The target is translation initiation factor 1A from unclassified Theionarchaea.

Target sequence: MRILAKNRTESDQIGRIRFPKGREVIGRVVQMMGYGKMTVKCTDGKIRLCRIPGRFRNRLWIRVNDMVLVKPWELAEDEKGDIIYRYTRAQSHWLERKKKIRL

Starting minibinder sequence: QVLNLDFENFTPDDVDELNAALTIMSDKEAEKSLSGFAKYSDKEVEKKFIEVMKKMPGYDPNDKGAKMFIKFVLKMVKKARKKQ

The two are predicted to dock like this:
Amino acid sequence: MRILAKNRTESDQIGRIRFPKGREVIGRVVQMMGYGKMTVKCTDGKIRLCRIPGRFRNRLWIRVNDMVLVKPWELAEDEKGDIIYRYTRAQSHWLERKKKIRL
Amino acid sequence: QVLNLDFENFTPDDVDELNAALTIMSDKEAEKSLSGFAKYSDKEVEKKFIEVMKKMPGYDPNDKGAKMFIKFVLKMVKKARKKQ
């Protein structure tokens, strides 16, 4: 039944969480800046100007307060990054509660 | 990742899940995820997505991201339609 599938779907979402690897950091979108750019408050305490990379630009819908996975640029790594993943609401709640991510 | 999306029972959670999955979903997977929309016109699909997205916090019809998301969805549904 569809209601049962919804409950199972939330569990599947948690199992599919993309965790940071290497220099990747989780962040929360603070402000949309236009032109595919936004400011993101990251778990390492830094606020970065982030962009949606060209491969995603024609498909992603990102809003203020979305949680995202950021790959900092190799140059200006504390100030700039690329959005590489957007978390669902269920994933975001889980990350905040279970992994103590404070954004 | 392929989602089981249903036009008749389409919800804000479905949009949220699709939108997040688009960072890891191939075009073929997106097309297949939207195959249940293939029998509907572009106008019907667009209306259904907007109807649902209006229920989600922060929806703005003038937002470029929202417009591009819908355009991508219509592109995938058009591809799914050609296979039927």
């Amino acid at each position: 039944m569809r209601i049962l599938a919804k409950n199972r779907t939330e569990s599947d979402q948690i199992g599919r969480i993309r965790f940071p690897k290497g220099r990747e950091v989780i962040g929360r979108v603070v402000q949309m800046m236009g032109y595919g750019k936004m400011t993101v408050k990251c778990t390492d305490g830094k606020i970065r100007l982030c962009r949606i990379p060209g491969r995603f630009r024609n498909r992603l819908w990102i809003r203020v307060n979305d949680m995202v996975l950021v790959k900092p640029w190799e140059l200006a790594e504390d100030e700039k990054g690329d959005i590489i993943y957007r978390y669902t609401r269920a994933q975001s709640h889980w990350l905040e509660r279970k992994k103590k991510i404070r954004l | 990742q392929v989602l089981n999306l249903d036009f008749e029972n389409f919800t804000p959670d479905d949009v949220d899940e699709l939108n997040a999955a688009l960072t890891i979903m191939s075009d073929k997977e997106a097309e297949k995820s939207l195959s249940g929309f293939a029998k509907y016109s572009d106008k019907e699909v667009e209306k259904k997505f907007i109807e649902v997205m209006k229920k989600m916090p922060g929806y703005d019809p003038n937002d470029k991201g929202a417009k591009m998301f819908i355009k991508f969805v219509l592109k995938m549904v058009k591809k799914a339609r050609k296979k039927q």

Every structure and binding effect described here is computed rather than measured.

The first mutant carries M53K, in binder helix 3, where the methionine rests against the target's W61. Predicted affinity for this variant drops sharply, and the model cannot settle on a bound arrangement. Lysine probably brings a charge into the nonpolar surroundings that the tryptophan needs.

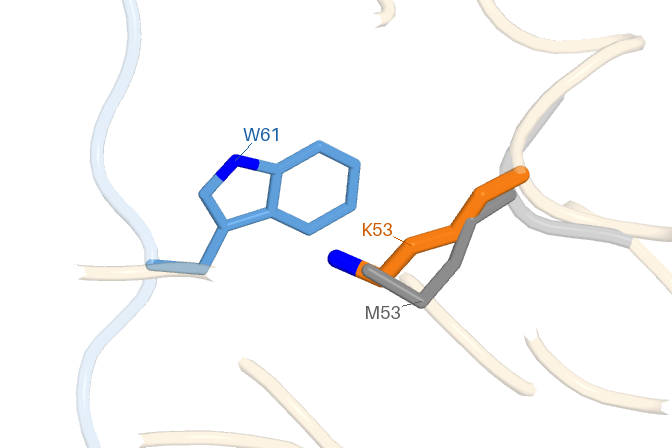
M53K laid onto the parent's pose beside target W61, with the old side chain gray, the new one orange and the target blue. In every panel, a dashed line is a polar contact in that particular model; the discussion ignores those that don't recur across predictions.

M53A+F72R trims the same methionine and replaces a helix 4 phenylalanine that lies against target R59. Per the model, the pair probably impairs recognition severely. A53 makes no lasting contact, binder Y59 leaves target W61, and R72 puts a positive charge near R59. Lost packing and repulsion could both contribute.

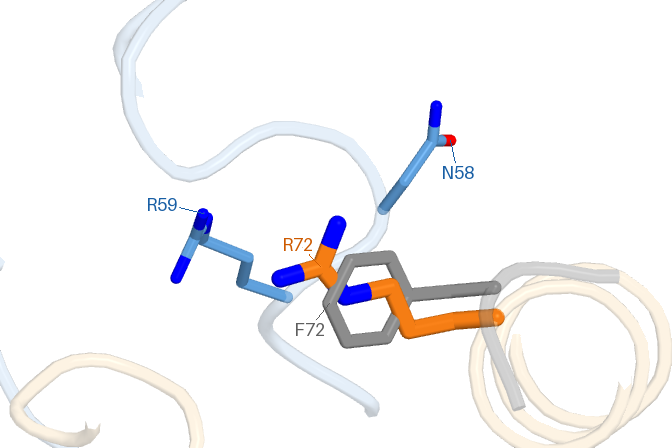
F72R with target N58 and R59.

F72M exchanges that ring beside target R59 for a flexible, uncharged chain. With this edit, predicted binding comes out weaker than for the parent. M72 only grazes target N58 and R59, and binder I24 loses target Y85. A flat aromatic face seems to support the arginine better.

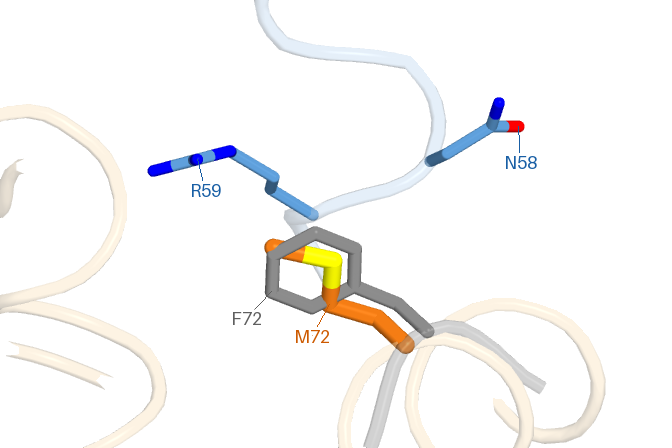
F72M with target N58 and R59.

A20S adds a hydroxyl to a helix 1 alanine that sits against target T88. The binder ends up binding better in the model, and this mutant becomes the parent. S20 hydrogen-bonds to the backbone of target R86 and T88, with further bonding to R86. The likely benefit is that it satisfies polar groups while adding little bulk.

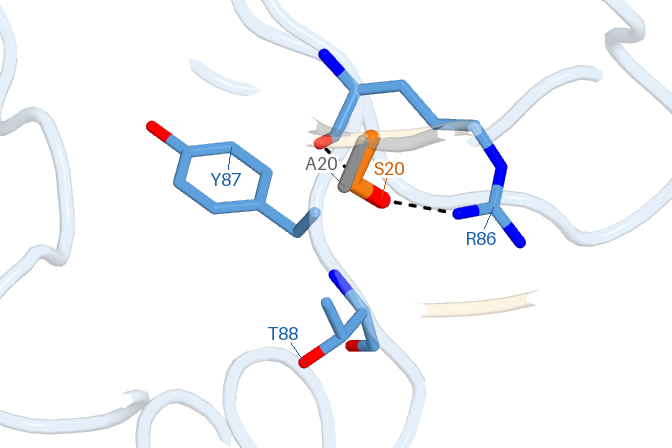
A20S with target R86, Y87 and T88.

A30I enlarges a helix 2 alanine that has no stable contact with the target. Incorporating it is predicted to boost affinity, and the edit is carried forward. I30 makes no stable contact either, although binder L22 now reaches target L60. The effect may be indirect, as the contacts at position 30 do not explain it.

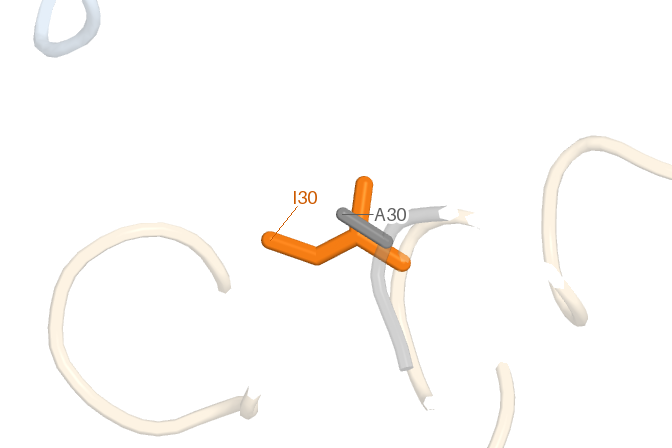
A30I, with no target residue near enough to draw.

I24T+G58N changes a helix 1 isoleucine lying on target Y85 and a loop glycine that skims target R63. When both go into the binder, computed affinity rises, making this the new parent. T24 still meets Y85, and binder N58 still only skims R63. The contacts offer no clear reason, and neither edit can take the credit alone.

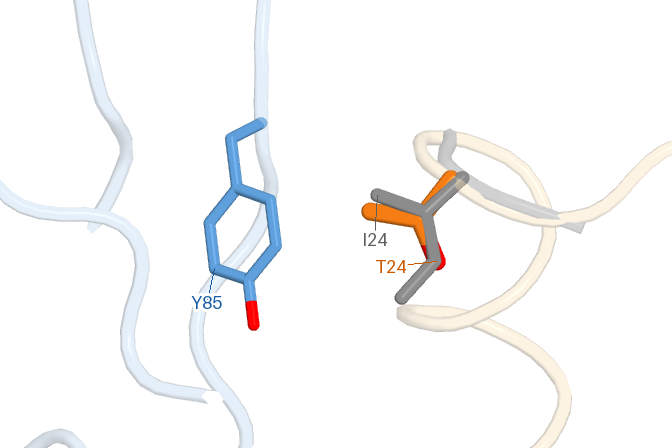
I24T with target Y85.

T23Y+T24V alters neighbors in helix 1. Both threonines touch target Y85, while T23 also meets target F56 and L60 and hydrogen-bonds to the R86 backbone. Predicted affinity for this variant goes down steeply. V24 stays on Y85, and Y23 spreads onto target I83 and I84 but gives up the backbone bond. Binder D63 also loses its hydrogen bond to target W61, so the bulky ring may be shifting the fit.

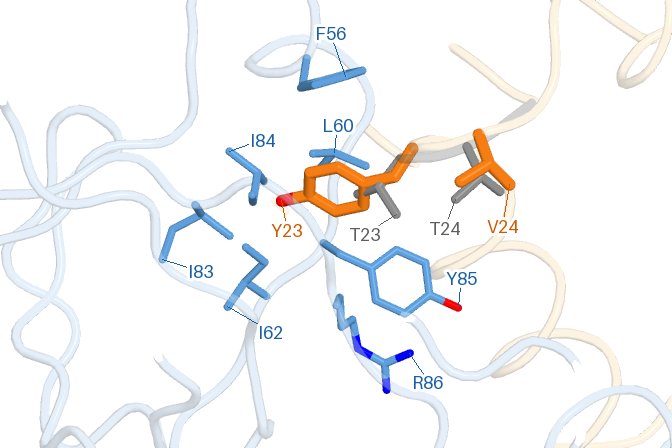
T23Y+T24V with target F56, L60, I83, I84, Y85 and R86.

E17P+N58H replaces a helix 1 glutamate, which touches target Q13 and forms a salt bridge with R16, and the loop asparagine at the edge of target R63. According to the model, the pair probably impairs recognition. P17 merely brushes target T88, while H58 meets target V64 and hydrogen-bonds to N65. Proline removes the salt bridge and may strain the helix, though this mutant cannot separate the edits.

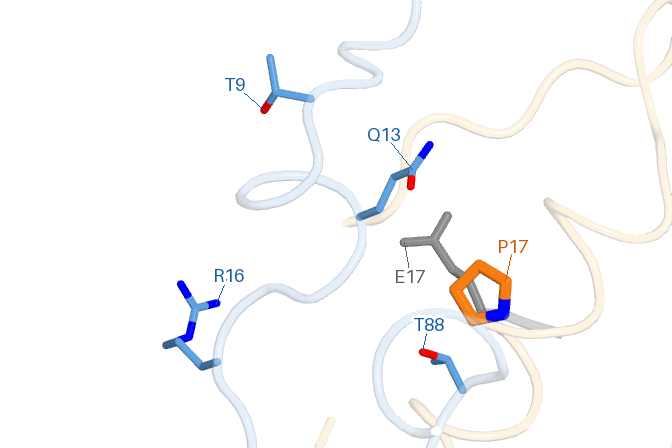
E17P with target T9, Q13, R16 and T88.

L22I moves the branch point of a helix 1 side chain resting on target R59 and L60. With it, modelled binding comes out about equal to the parent's, and the edit is not kept. I22 holds the same partners, which suggests that either aliphatic shape serves. Binder K75 comes near the like-charged R59 without an evident net cost.

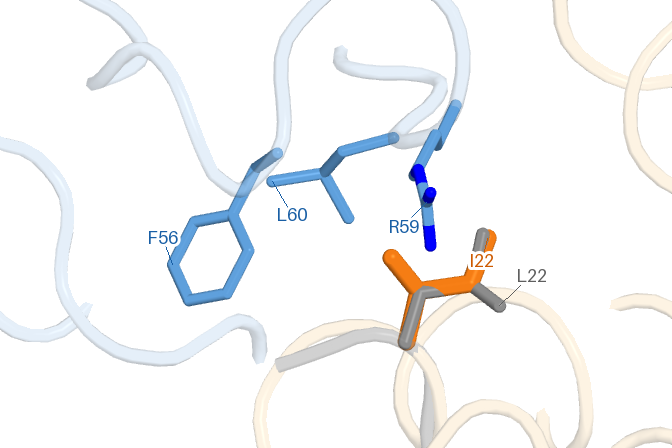
L22I with target F56, R59 and L60.

F69Y adds a hydroxyl to a helix 4 ring that contacts target W61. This mutant ends up binding about as well as before in the prediction, so the parent stands. Y69 stays against the tryptophan, and binder D63 now packs there too. The ring common to both residues probably does the work.

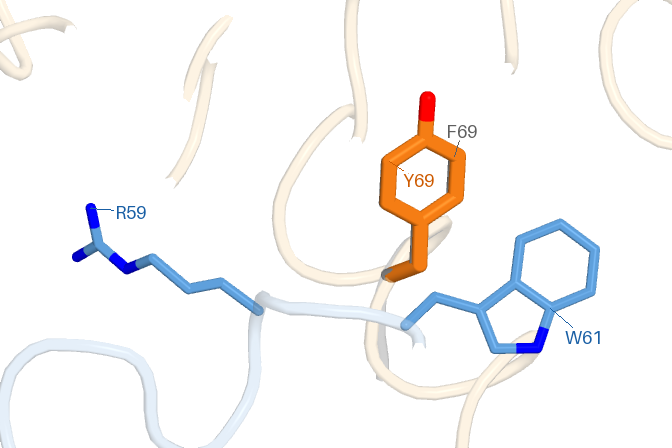
F69Y with target R59 and W61.

T23Y on its own replaces the threonine that sits among target F56, L60 and Y85 and bonds to the R86 backbone. Incorporating it is expected to reduce affinity. Tyrosine again covers more surface, and the bonds from binder position 23 to R86 and from D63 to target W61 again disappear. Extra packing apparently does not repay them. The loss is milder than for T23Y+T24V, suggesting that valine adds a cost in that pairing.

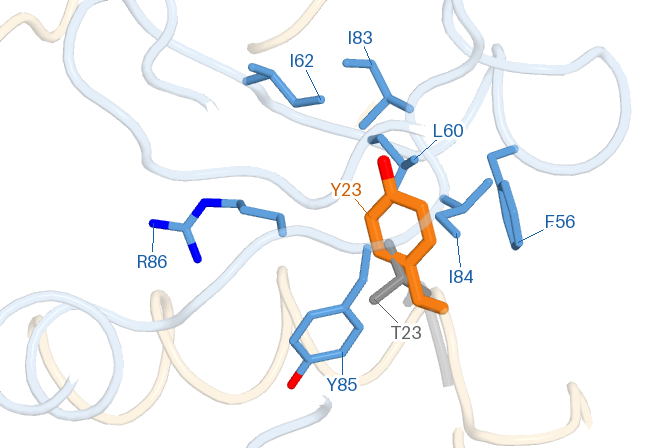
T23Y with target F56, L60, I83, I84, Y85 and R86.

N19M+S20F changes two polar residues in helix 1. N19 bonds to the backbone of target W61 and lies against W61 and R86, while S20 bonds to target R86 and T88. When these edits go in, predicted affinity falls a long way. M19 contacts target L60, W61 and R86, and F20 contacts R16, T88 and Q91. The old hydrogen bonds are gone, as is the backbone bond between binder D16 and target R86. Nonpolar bulk seems a poor substitute for this network.

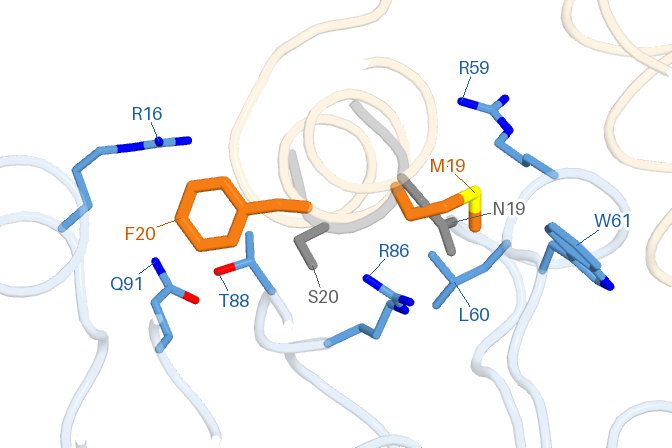
N19M+S20F with target R16, L60, W61, R86, T88 and Q91.

S20V puts a small, branched hydrocarbon in place of the serine bonded to target R86 and T88. Predicted affinity for the variant goes down sharply. V20 presses against target Y85, R86 and T88 without hydrogen bonding, and binder N19, L22 and T23 lose packing on target R86, L60 and Y85, respectively. Since alanine also lacks the hydroxyl, valine's extra width may add to the damage.

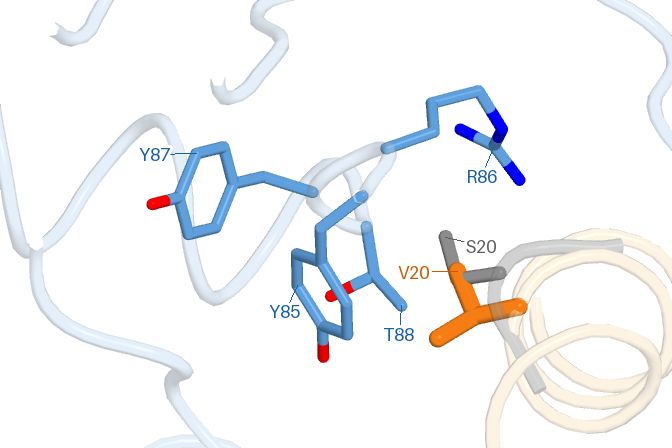
S20V with target Y85, R86, Y87 and T88.

S20F+A66Y places rings at that same serine and at a helix 4 alanine touching target W61. Per the model, the combination probably impairs recognition greatly. Y66 remains on W61, and F20 lies against target R16, Y85 and T88. The serine's bonds and the backbone bond between binder D16 and target R86 vanish again. This fits a need for a small polar residue at position 20, but leaves the effect of A66Y unknown.

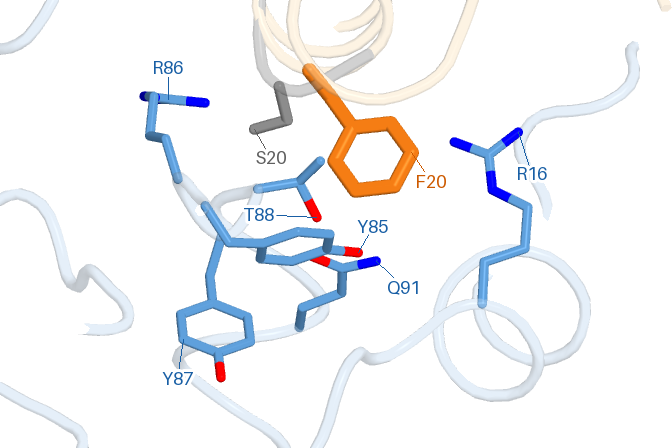
S20F with target R16, Y85, R86 and T88.

M68I edits a helix 4 methionine that leans on the target's N58. With it, computed binding comes out level with the parent, which is retained. I68 keeps that contact, and binder D63 gains packing against target W61. The position seems not to depend on methionine's length or flexibility.

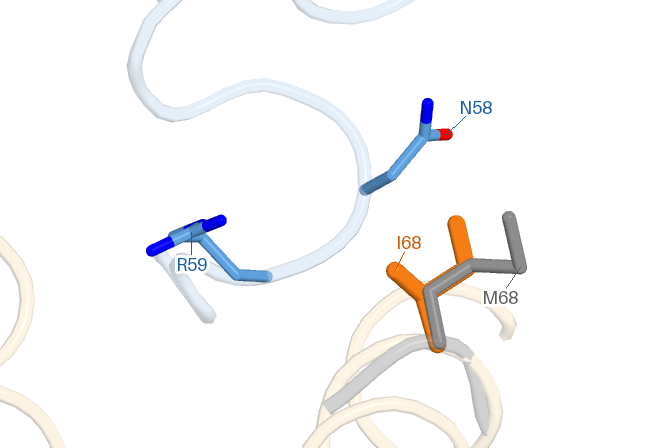
M68I with target N58 and R59.

N58H alone changes the binder's loop asparagine, which makes only glancing contact with target R63. The mutant ends up binding much as before in the model and is not adopted. H58 packs against R63 to no evident benefit. This points to proline as the likelier cause of the loss with E17P+N58H.

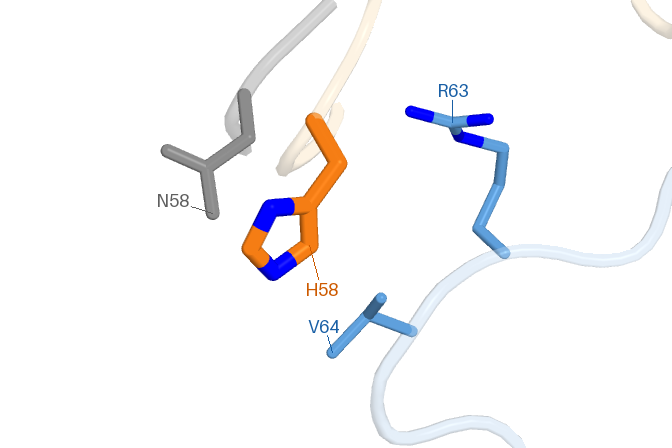
Binder N58H with target R63 and V64.

T24I+A66L restores isoleucine beside target Y85 and enlarges the alanine beside target W61. When both are put into the binder, predicted affinity falls. Each keeps its partner, and binder T23 gains target I84, so the contacts do not explain the decline. Crowding at W61 and removal of the threonine hydroxyl are both possible causes.

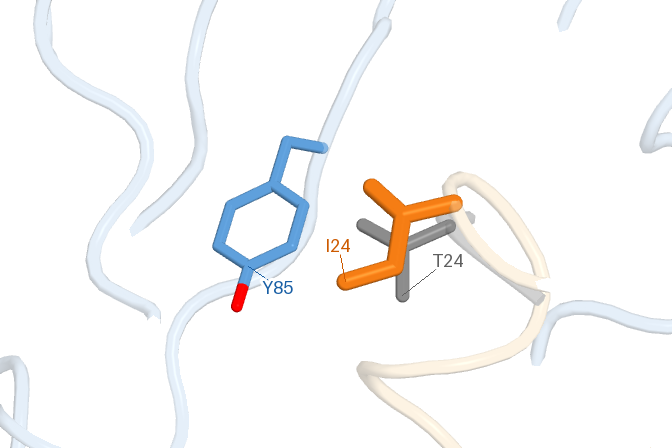
T24I with target Y85.

The best design is A20S+I24T+A30I+G58N. It is predicted to bind far better than the starting minibinder, and its interface is modelled with confidence.

Final sequence: QVLNLDFENFTPDDVDELNSALTTMSDKEIEKSLSGFAKYSDKEVEKKFIEVMKKMPNYDPNDKGAKMFIKFVLKMVKKARKKQ

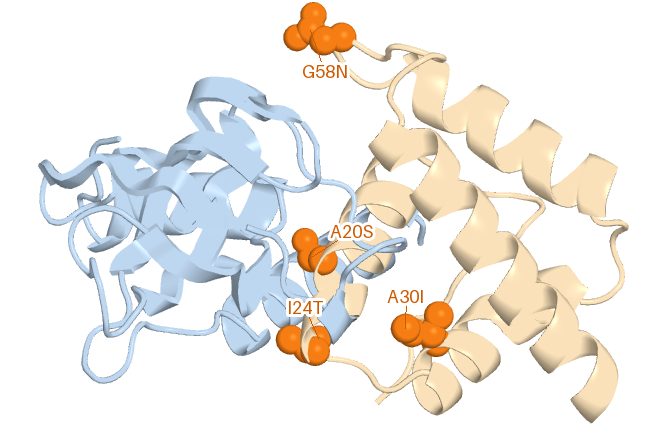
The final complex, with the target pale blue, the binder pale orange and the side chains that differ from the start as orange spheres.

The predictions favor a binder whose helix 1 hydrogen-bonds to the target's backbone through compact polar side chains. Binder D16, S20 and T23 engage the target stretch from R86 to R89, and binder N19 engages target W61. Acidic residues complement the target's arginines, with binder D16 pairing with R86, E17 with R16 and D27 with R59.

Target W61 appears to want nonpolar and aromatic neighbors, supplied by binder M53, M56, Y59, A66 and F69, along with a hydrogen bond from D63. Against target R59, phenylalanine is the best residue tried at binder position 72. Binder I30 and the T24 and N58 pair are worth keeping, although their predicted benefit is unexplained. L22I, N58H, M68I and F69Y are each tolerated without a clear gain.

The predictions argue against lysine at binder position 53, valine at 20 and tyrosine at 23. On the weaker evidence of paired edits, they also disfavor phenylalanine at 20, proline at 17 and a positive charge at 72. Along helix 1, they favor preserving hydrogen bonds to the target's backbone over covering more surface with larger side chains.